# Side-chain chemistry at a nanobody interface with FliT

A largely helical surface on which oily and charged side chains sit close together poses an awkward problem: a binder must cover the hydrophobic groups without stranding the charges and amides between them. The target here, the flagellar chaperone FliT from an unclassified *Shewanella*, presented such a surface to a nanobody of 113 residues. All structures and binding changes below were predicted computationally, and none was observed experimentally.

Target sequence: MQNIIEQLADVNNNILLVLEKIDKLIPDDEESALLVSELQTFIDQRETCLQALVIDDEFTDADFLLKQQHLTQQIMTQASKVMAECQTRIQGNKNTNRQISAYKAIESNR

Starting nanobody: QVQLVESGGGLVQPGRSLRLSCAASGYTIKYNTIAWYRQAPGKQRELVASINSQGDTNYADSVKGRFTISRDNGKNTVYLQMNSLKPEDTAVYYCNVLAADYWGQGTQVTVSS

The two are predicted to dock like this:
Amino acid sequence: MQNIIEQLADVNNNILLVLEKIDKLIPDDEESALLVSELQTFIDQRETCLQALVIDDEFTDADFLLKQQHLTQQIMTQASKVMAECQTRIQGNKNTNRQISAYKAIESNR
Amino acid sequence: QVQLVESGGGLVQPGRSLRLSCAASGYTIKYNTIAWYRQAPGKQRELVASINSQGDTNYADSVKGRFTISRDNGKNTVYLQMNSLKPEDTAVYYCNVLAADYWGQGTQVTVSS
């Protein structure tokens, strides 16, 4: 197994990096849309990895799964915060339709 | 340590083609969006093309129909096929892991008669 644990670690790191980039950069609107789409893709990848672990009869590490549950809560909290701050910055400049769609997609992706 | 190495640049005449490669090491790129950027002298760096982990692509208007981005996850490599090159395409071309701000050192493309 290439290894769902390694994939999960990689995607967790990618989520944190992209959240930091969205929060700290002042990208143009096109780059912001690409980064939000990338975040959504990582969250989907992470969910796929977690589902695969849950059905794996050979995987019994309950502490690891509990850590992932805590991390899920942290990721969703941070994503909501970053998107709210991004919306405030962009609304001073323009285009609310893109912001609304991205924000709704992240909130519904549980 | 993460490295991205661009190659395939050079001097070509207008109307010719080049194929750029971006080989990654120390990082598995198959789950990431990879982007090609270019920067001409005295200009801001601009996004040229991107390809996400599902294979969906996006292109700047100035290159649509002429450039094709593709990926080979088995080789941990992304390509930019550049057809019908124009003098306006002259720049240093960089690949980048979008989410993680990893950049290569660039490869020079010069299109000149």

Residues are numbered sequentially along each chain, without an antibody numbering scheme. Mutations always belong to the binder, and their contact partners to the target. Each trial was built on, and compared with, the best design so far.

## CDR3 and CDR1 on the helical face

Trial 1 introduced A100S in CDR3, where the alanine only grazed the target's L17. The predicted grip on the target neither tightened nor loosened, and the starting design was kept. S100 formed a backbone hydrogen bond to the target's K21, which apparently added little at this lightly engaged position.

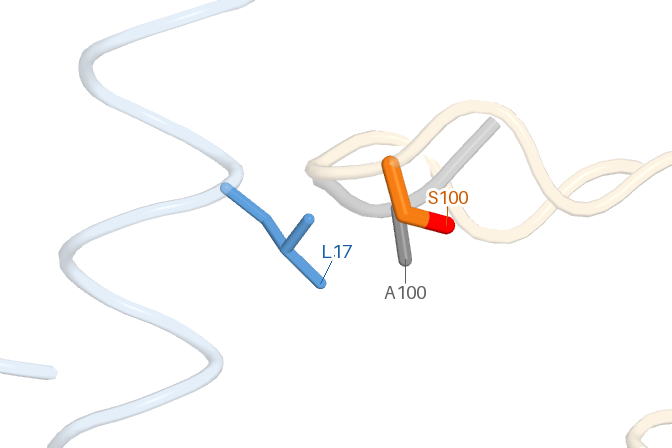
A100S near the target's L17, with the old side chain in gray, the new one in orange and target residues in blue. The close-ups each come from a single predicted structure, whose polar contacts are dashed; the text counts only contacts that most of the models share.

Trial 2 combined Y27F + Y31F + T33I in CDR1. Y27 had hydrogen-bonded to the target's N14, and T33 to E38 through both side chain and backbone. Y31 had lain against Q7 and Q45, hydrogen-bonding to the first and, by a backbone bond, to the second. The combination was predicted to strongly disfavor complex formation and was dropped. No reliable bound arrangement emerged. Each mutation removed a hydroxyl facing a polar partner, a plausible cost, although the trial could not separate their effects.

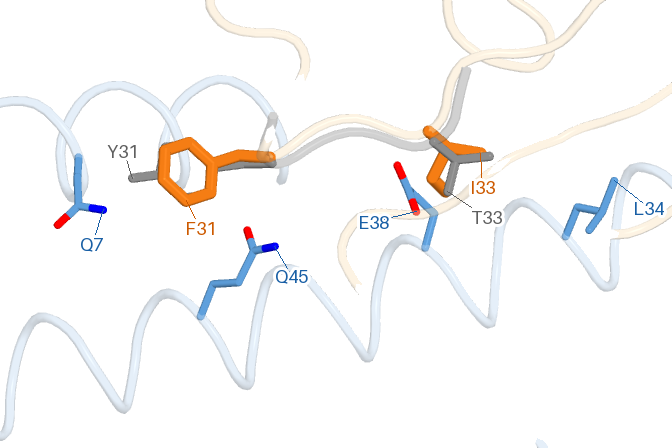
Y31F and T33I overlaid on the earlier design's pose, with target residues Q7, L34, E38 and Q45.

Trial 3 tested Y31W + N58S + L98Y. Y31 engaged the target's Q7 and Q45, N58 in CDR2 brushed L34, and L98 in CDR3 rested on L34 and L35 with a backbone hydrogen bond to K21. In the prediction, this binder fell far short of the starting design and could not be placed with confidence. Larger rings at 31 and 98 may have been hard to accommodate, but no single mutation could be blamed.

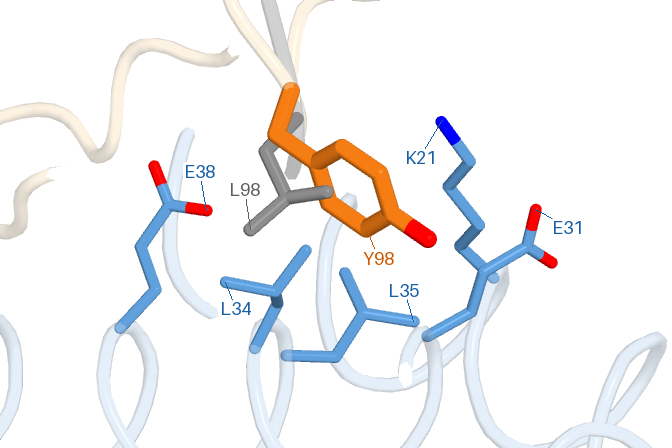
L98Y among the target's K21, E31, L34, L35 and E38.

## CDR3 and its neighbors on the target

Trial 4 made L98E alone, replacing the leucine that covered the target's L34 and L35. A first computed look suggested that it hurt binding badly, and the leucine stayed. The complex had no dependable pose. A carboxylate here would probably give up hydrophobic contact while approaching the target's acidic E31 and E38.

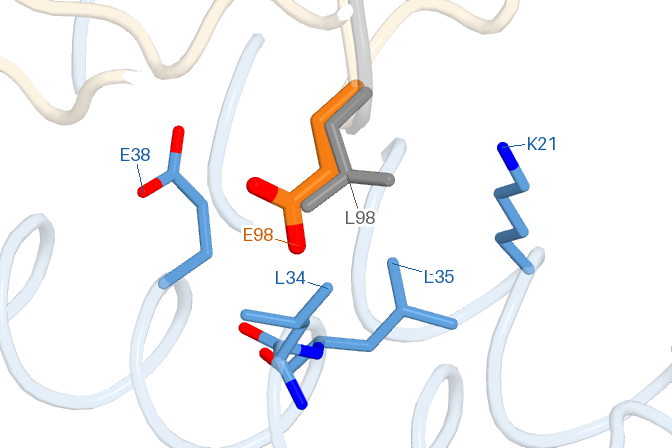
L98E overlaid on the earlier design's pose, with target residues K21, L34, L35 and E38.

Trial 5 introduced D101L, at an aspartate that formed a salt bridge with the target's K21. Once it was made, the modelled interaction weakened sharply, so the aspartate was retained. No convincing complex was obtained. Leucine cannot pair with a lysine's charge, which suggested that this bridge helped anchor CDR3.

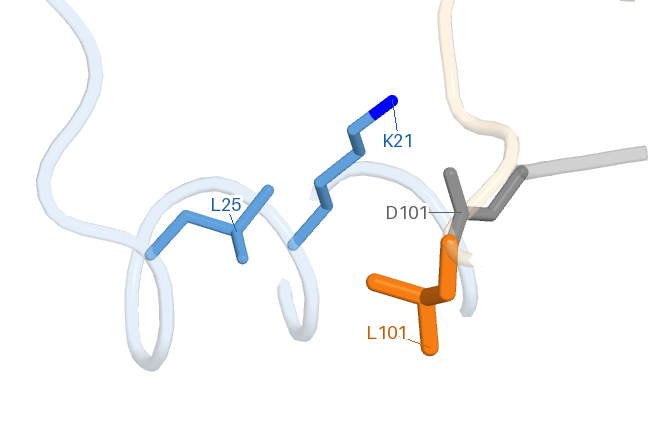
D101L overlaid on the earlier design's pose, with the target's K21 and L25.

Trial 6 examined Y102F, where the tyrosine made only glancing contact with the target's L17. With this mutation, predicted binding held steady, and it was not adopted. F102 had no persistent partner on the target, so the missing hydroxyl had probably contributed little.

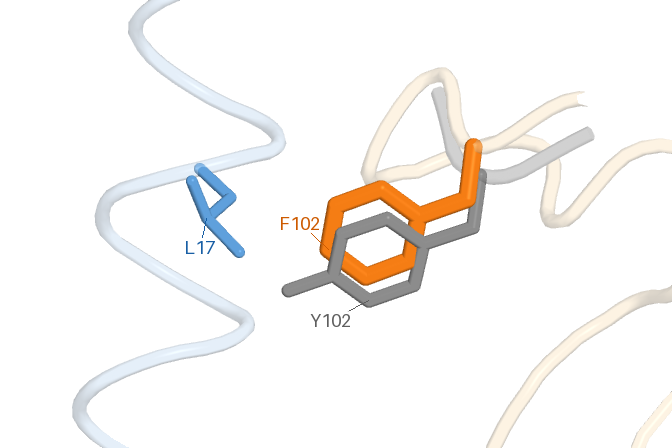
Y102F beside the target's L17.

Trial 7 replaced the same tyrosine, at the fringe of the target's L17, through Y102M. The computed grip was essentially unchanged, leaving the starting design in place. M102 likewise made no lasting contact, while the binder's N58 picked up a hydrogen bond to the target's E30. Position 102 appeared to lie outside the working interface.

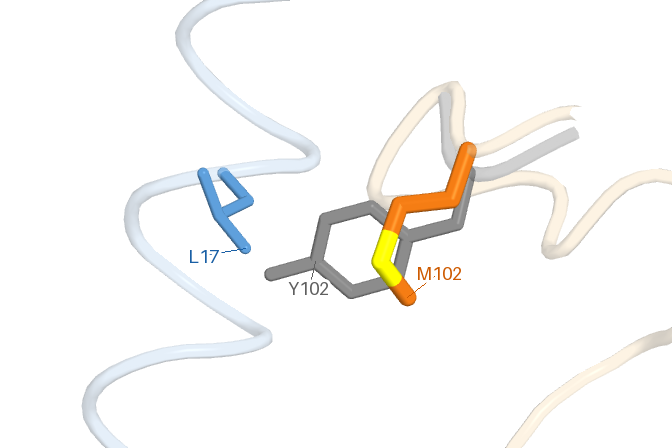
Y102M beside the target's L17.

## The region around the target's E38

Trial 8 made N32E in CDR1, where the asparagine lay against the target's F42. The mutation was predicted to disfavor complex formation and was set aside. E32 hydrogen-bonded to the target's N14, and the binder's A99 also came to rest on N14. However, the new carboxylate sat close to the target's E38, and repulsion probably outweighed those gains.

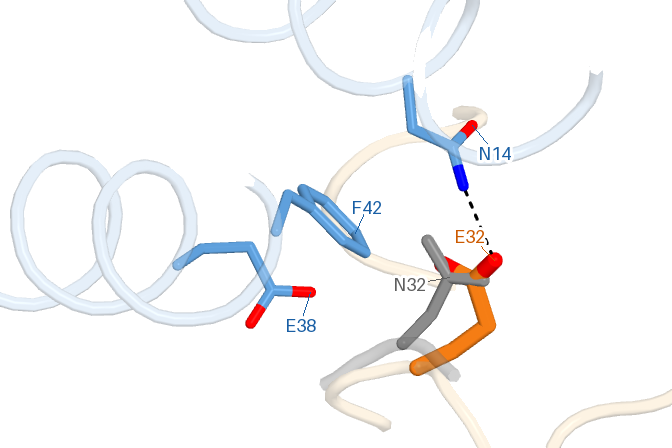
N32E with the target's N14, E38 and F42.

Trial 9 introduced L98D at the leucine that contacted the target's L34, L35 and K21. The binder bearing it was predicted to perform far below the starting design and was discarded. As with glutamate, no trustworthy pose was found. Both lengths of acidic side chain had now fared badly, consistent with a poor match to the nearby leucines and glutamates.

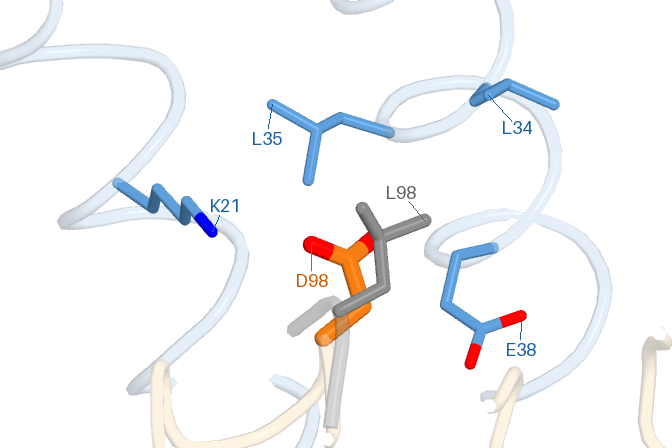
L98D overlaid on the earlier design's pose, with target residues K21, L34, L35 and E38.

Trial 10 isolated T33I, at the threonine whose side chain and backbone both hydrogen-bonded to the target's E38. On computed evidence it seemed to hurt binding, and threonine was kept. I33 retained the backbone bond and leaned on L34 and E38, but the side-chain bond disappeared, as did the backbone bond between the binder's Y31 and the target's Q45. Added hydrophobic contact apparently did not repay the loss of a hydroxyl beside a carboxylate. This could explain part of the larger decline in trial 2.

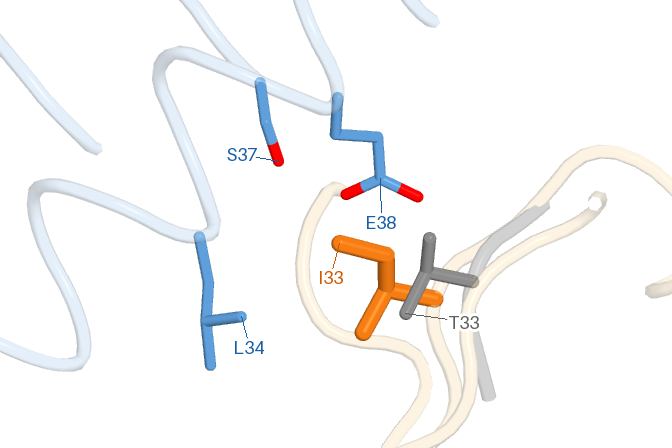
T33I with the target's L34, S37 and E38.

## The CDR1 and CDR2 flanks

Trial 11 tested Y31L, removing the tyrosine that contacted and hydrogen-bonded to the target's Q7 and Q45. Once leucine was introduced, the predicted interaction strengthened, and this variant became the best design so far. L31 simply lay against Q45, so the shorter list of contacts did not explain the gain. A smaller aliphatic side chain may have fitted more easily than the ring, and the tyrosine hydroxyl was evidently dispensable.

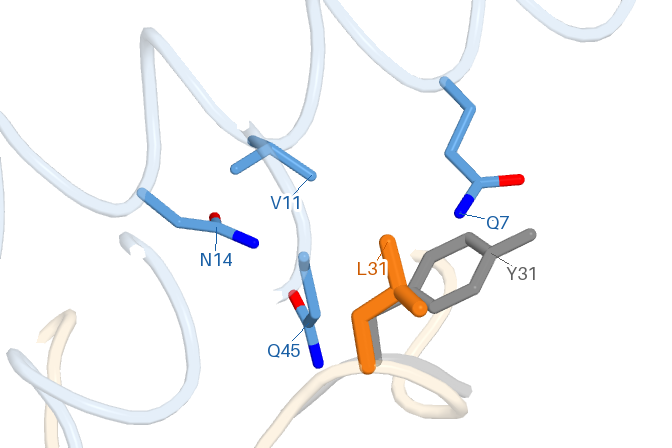
Y31L with the target's Q7, V11, N14 and Q45.

Trial 12 added N58M to the Y31L design, at an asparagine that scarcely reached the target's L34. With it, modelled binding weakened, and it was not carried forward. M58 settled against the target's E30. Methionine offers that carboxylate no good hydrogen-bond donor, whereas asparagine had supplied one in trial 7, which may account for the difference.

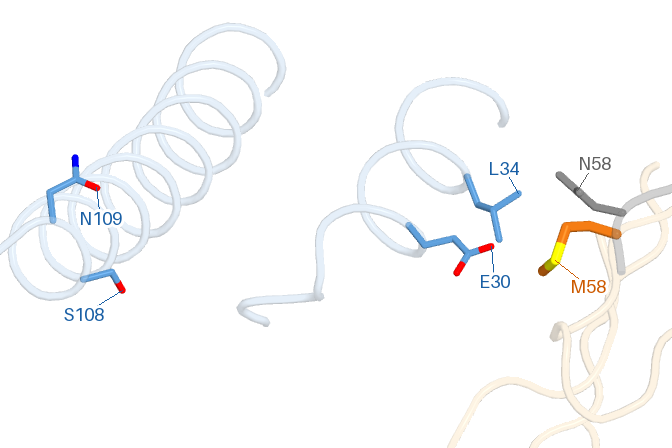
N58M with the target's E30, L34, S108 and N109.

Trial 13 combined S53T + L98V + D101T. S53 in CDR2 had lightly touched the target's T41 and Q45, L98 had contacted L34, L35 and K21, and D101 had lain against K21 in a salt bridge. The predicted grip loosened greatly, and the Y31L design stood. The nanobody adopted a different pose, with T53 hydrogen-bonded to the target's Q40 and D44, V98 against E47 and Q51, and T101 skimming L66 and Q69. Losing the salt bridge may have released the original arrangement, in line with trial 5, although the other mutations could have contributed.

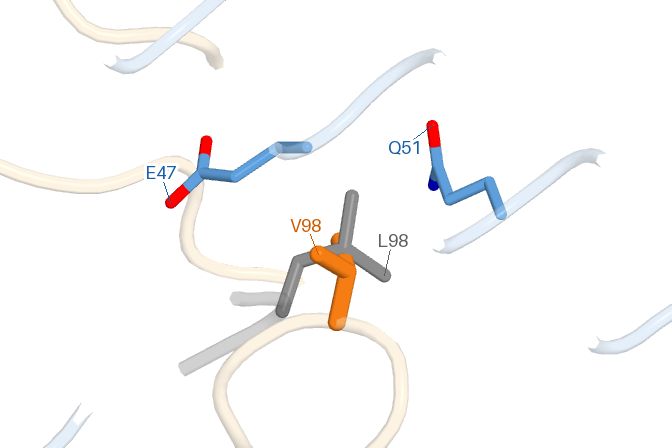
L98V with the target's E47 and Q51, the earlier binder being superposed on the variant's pose.

Trial 14 made L31I, at the leucine resting on the target's Q45. The prediction left complex formation largely unaffected, so leucine remained. I31 contacted the target's D10, V11 and F42 instead, and the binder's N32 gained a hydrogen bond to N14. The position seemed to accept either branched aliphatic side chain, and broader contact brought no clear benefit.

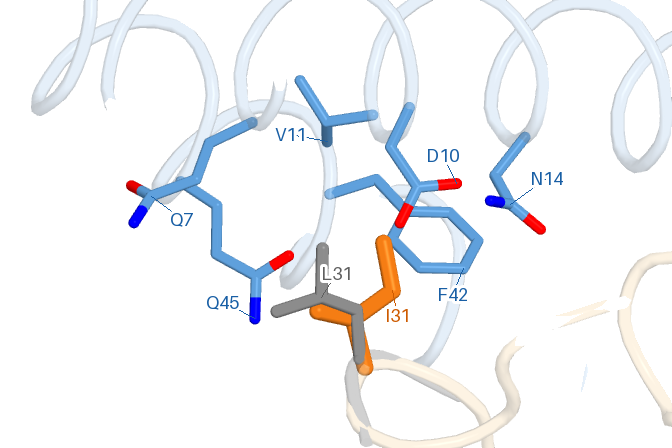
L31I with the target's Q7, D10, V11, N14, F42 and Q45.

Trial 15 introduced S50F in CDR2, where the serine made only marginal contact with the target's L34. The binder bearing it was predicted to outperform the Y31L design, and Y31L + S50F became the best design so far. F50 lay against L34, suggesting that the ring covered hydrophobic surface that serine was too short to reach.

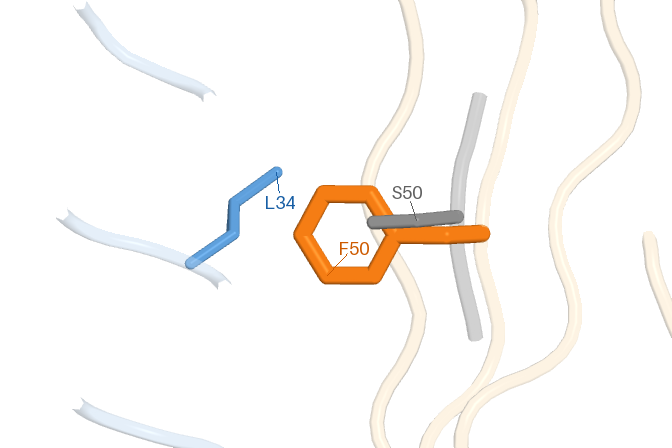
S50F beside the target's L34.

## Across the three loops

Trial 16 combined F50Y + L98R + A99V. F50 had contacted the target's L34, L98 had covered L34 and L35 with a backbone bond to K21, and A99 had rested on V18 and F42. In the model, the set seemed to help binding, and all three mutations were carried forward.

Y50 stayed on L34. R98 formed salt bridges with the target's E31 and E38 while lying along L34 and E38, and V99 spread across N14, L17, V18, E38 and F42. Elsewhere, the binder's T28 met Q2, L31 met Q7 and N32 hydrogen-bonded to N14, while T33 lost its backbone bond to E38. Arginine plausibly complemented the charges that had opposed acidic residues at 98, and valine may have filled space left by alanine. Neither was tested alone, so the gain belonged to the set.

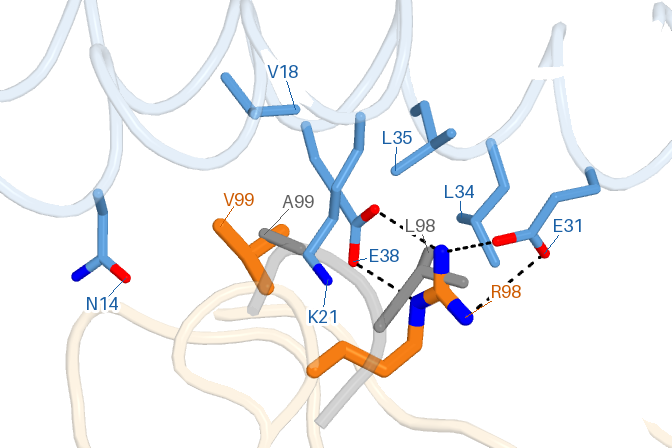
A99V and L98R with the target's N14, V18, K21, E31, L34, L35 and E38.

Trial 17 tested L31N + N32M + S53H. In the best design so far, L31 lay against the target's Q7 and Q45 with a backbone bond to Q45, N32 bonded to N14 and touched F42, and S53 hydrogen-bonded to Q45. Once these mutations were introduced, the computed interaction weakened, and they were dropped. N31 kept only the Q45 contacts, M32 only F42, and H53 rested on T41. The binder's Y27 engaged D10, but T28 left Q2 and V99 left L17. The lost hydrogen bonds at 32 and 53 were a plausible, unisolated cause.

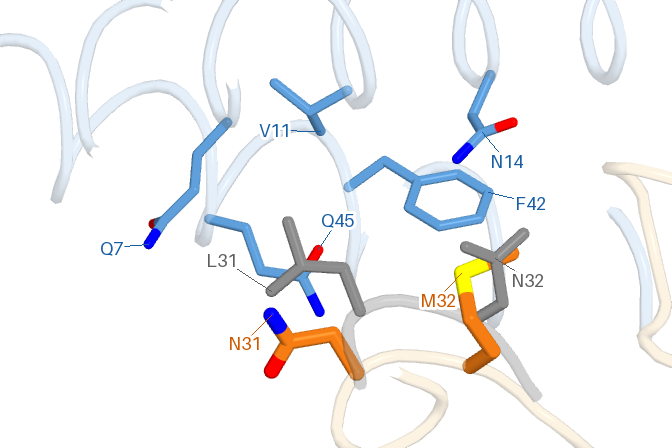
L31N and N32M with the target's Q7, V11, N14, F42 and Q45.

Trial 18 made K30N + Y50I + A100S. K30 had just reached the target's Q7, Y50 had covered L34, and A100 had brushed N14 and L17. With this set, predicted binding weakened, and the trial 16 design was retained. N30 had no stable contact, I50 hardly reached L34, and S100 remained peripheral. The binder's L31 gained F42 but lost Q7 and its backbone bond to Q45, and T28 lost Q2. Because A100S had been neutral in the starting design, suspicion fell on the other two mutations, particularly the loss of the ring at 50.

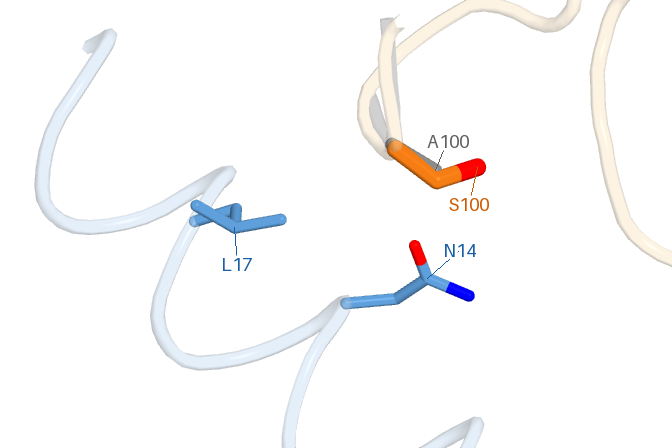
A100S near the target's N14 and L17.

Trial 19 combined N32D + Y50K + D101L. N32 had engaged the target's N14 and F42, Y50 had lain on L34, and D101 had paired with K21. The modelled grip loosened drastically, and the set was rejected. No credible pose was obtained. D101L alone had produced a similar result earlier, while an acid near E38 and a charge on L34 may have added to the cost.

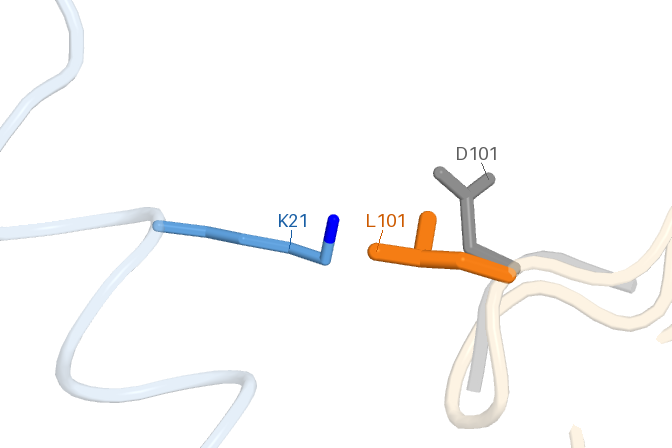
D101L overlaid on the earlier design's pose, with the target's K21.

## What the target asks of a binder

The best design overall came from trial 16 and carried Y31L + S50Y + L98R + A99V relative to the start. It was predicted to bind far better than the starting nanobody, with a confidently modelled interface.

Final nanobody: QVQLVESGGGLVQPGRSLRLSCAASGYTIKLNTIAWYRQAPGKQRELVAYINSQGDTNYADSVKGRFTISRDNGKNTVYLQMNSLKPEDTAVYYCNVRVADYWGQGTQVTVSS

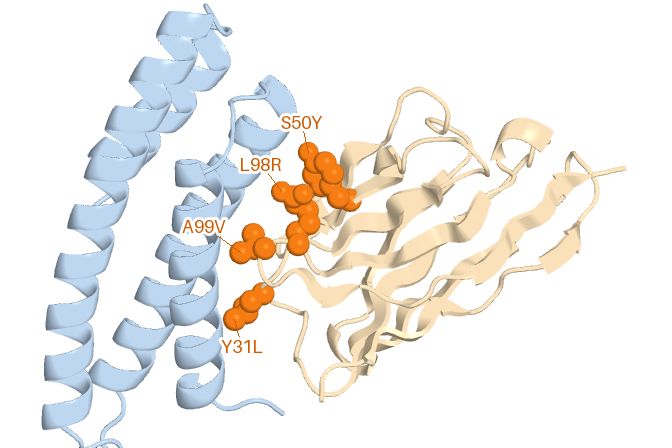
The whole final complex, with the target in pale blue, the binder in pale orange and side chains that differ from the start as orange spheres.

The predictions favored a CDR3 with matched charges on either side of a hydrophobic center. The binder's D101 paired with the target's K21, R98 with E31 and E38, and V99 occupied the surface around V18 and F42. Support for the aspartate came from a single mutation, whereas arginine and valine were supported only as part of a combination.

In the other loops, the predictions favored an aromatic ring at binder position 50 over the target's L34, leucine or isoleucine at 31, and a hydroxyl at 33 for E38. Hydrogen bonds from the binder's Y27 and N32 to N14, and from S53 to Q45, completed the interface, although their individual worth was not established. Positions 100 and 102 tolerated the substitutions tried singly.

The changes to avoid, by these predictions, were acidic side chains at 32 or 98 near the target's glutamates, removal of the charge at 101, and hydrophobic replacements for the polar residues at 33 and 58. Additional contacts were no guarantee of stronger predicted binding, particularly when they left a target charge repelled or without a partner.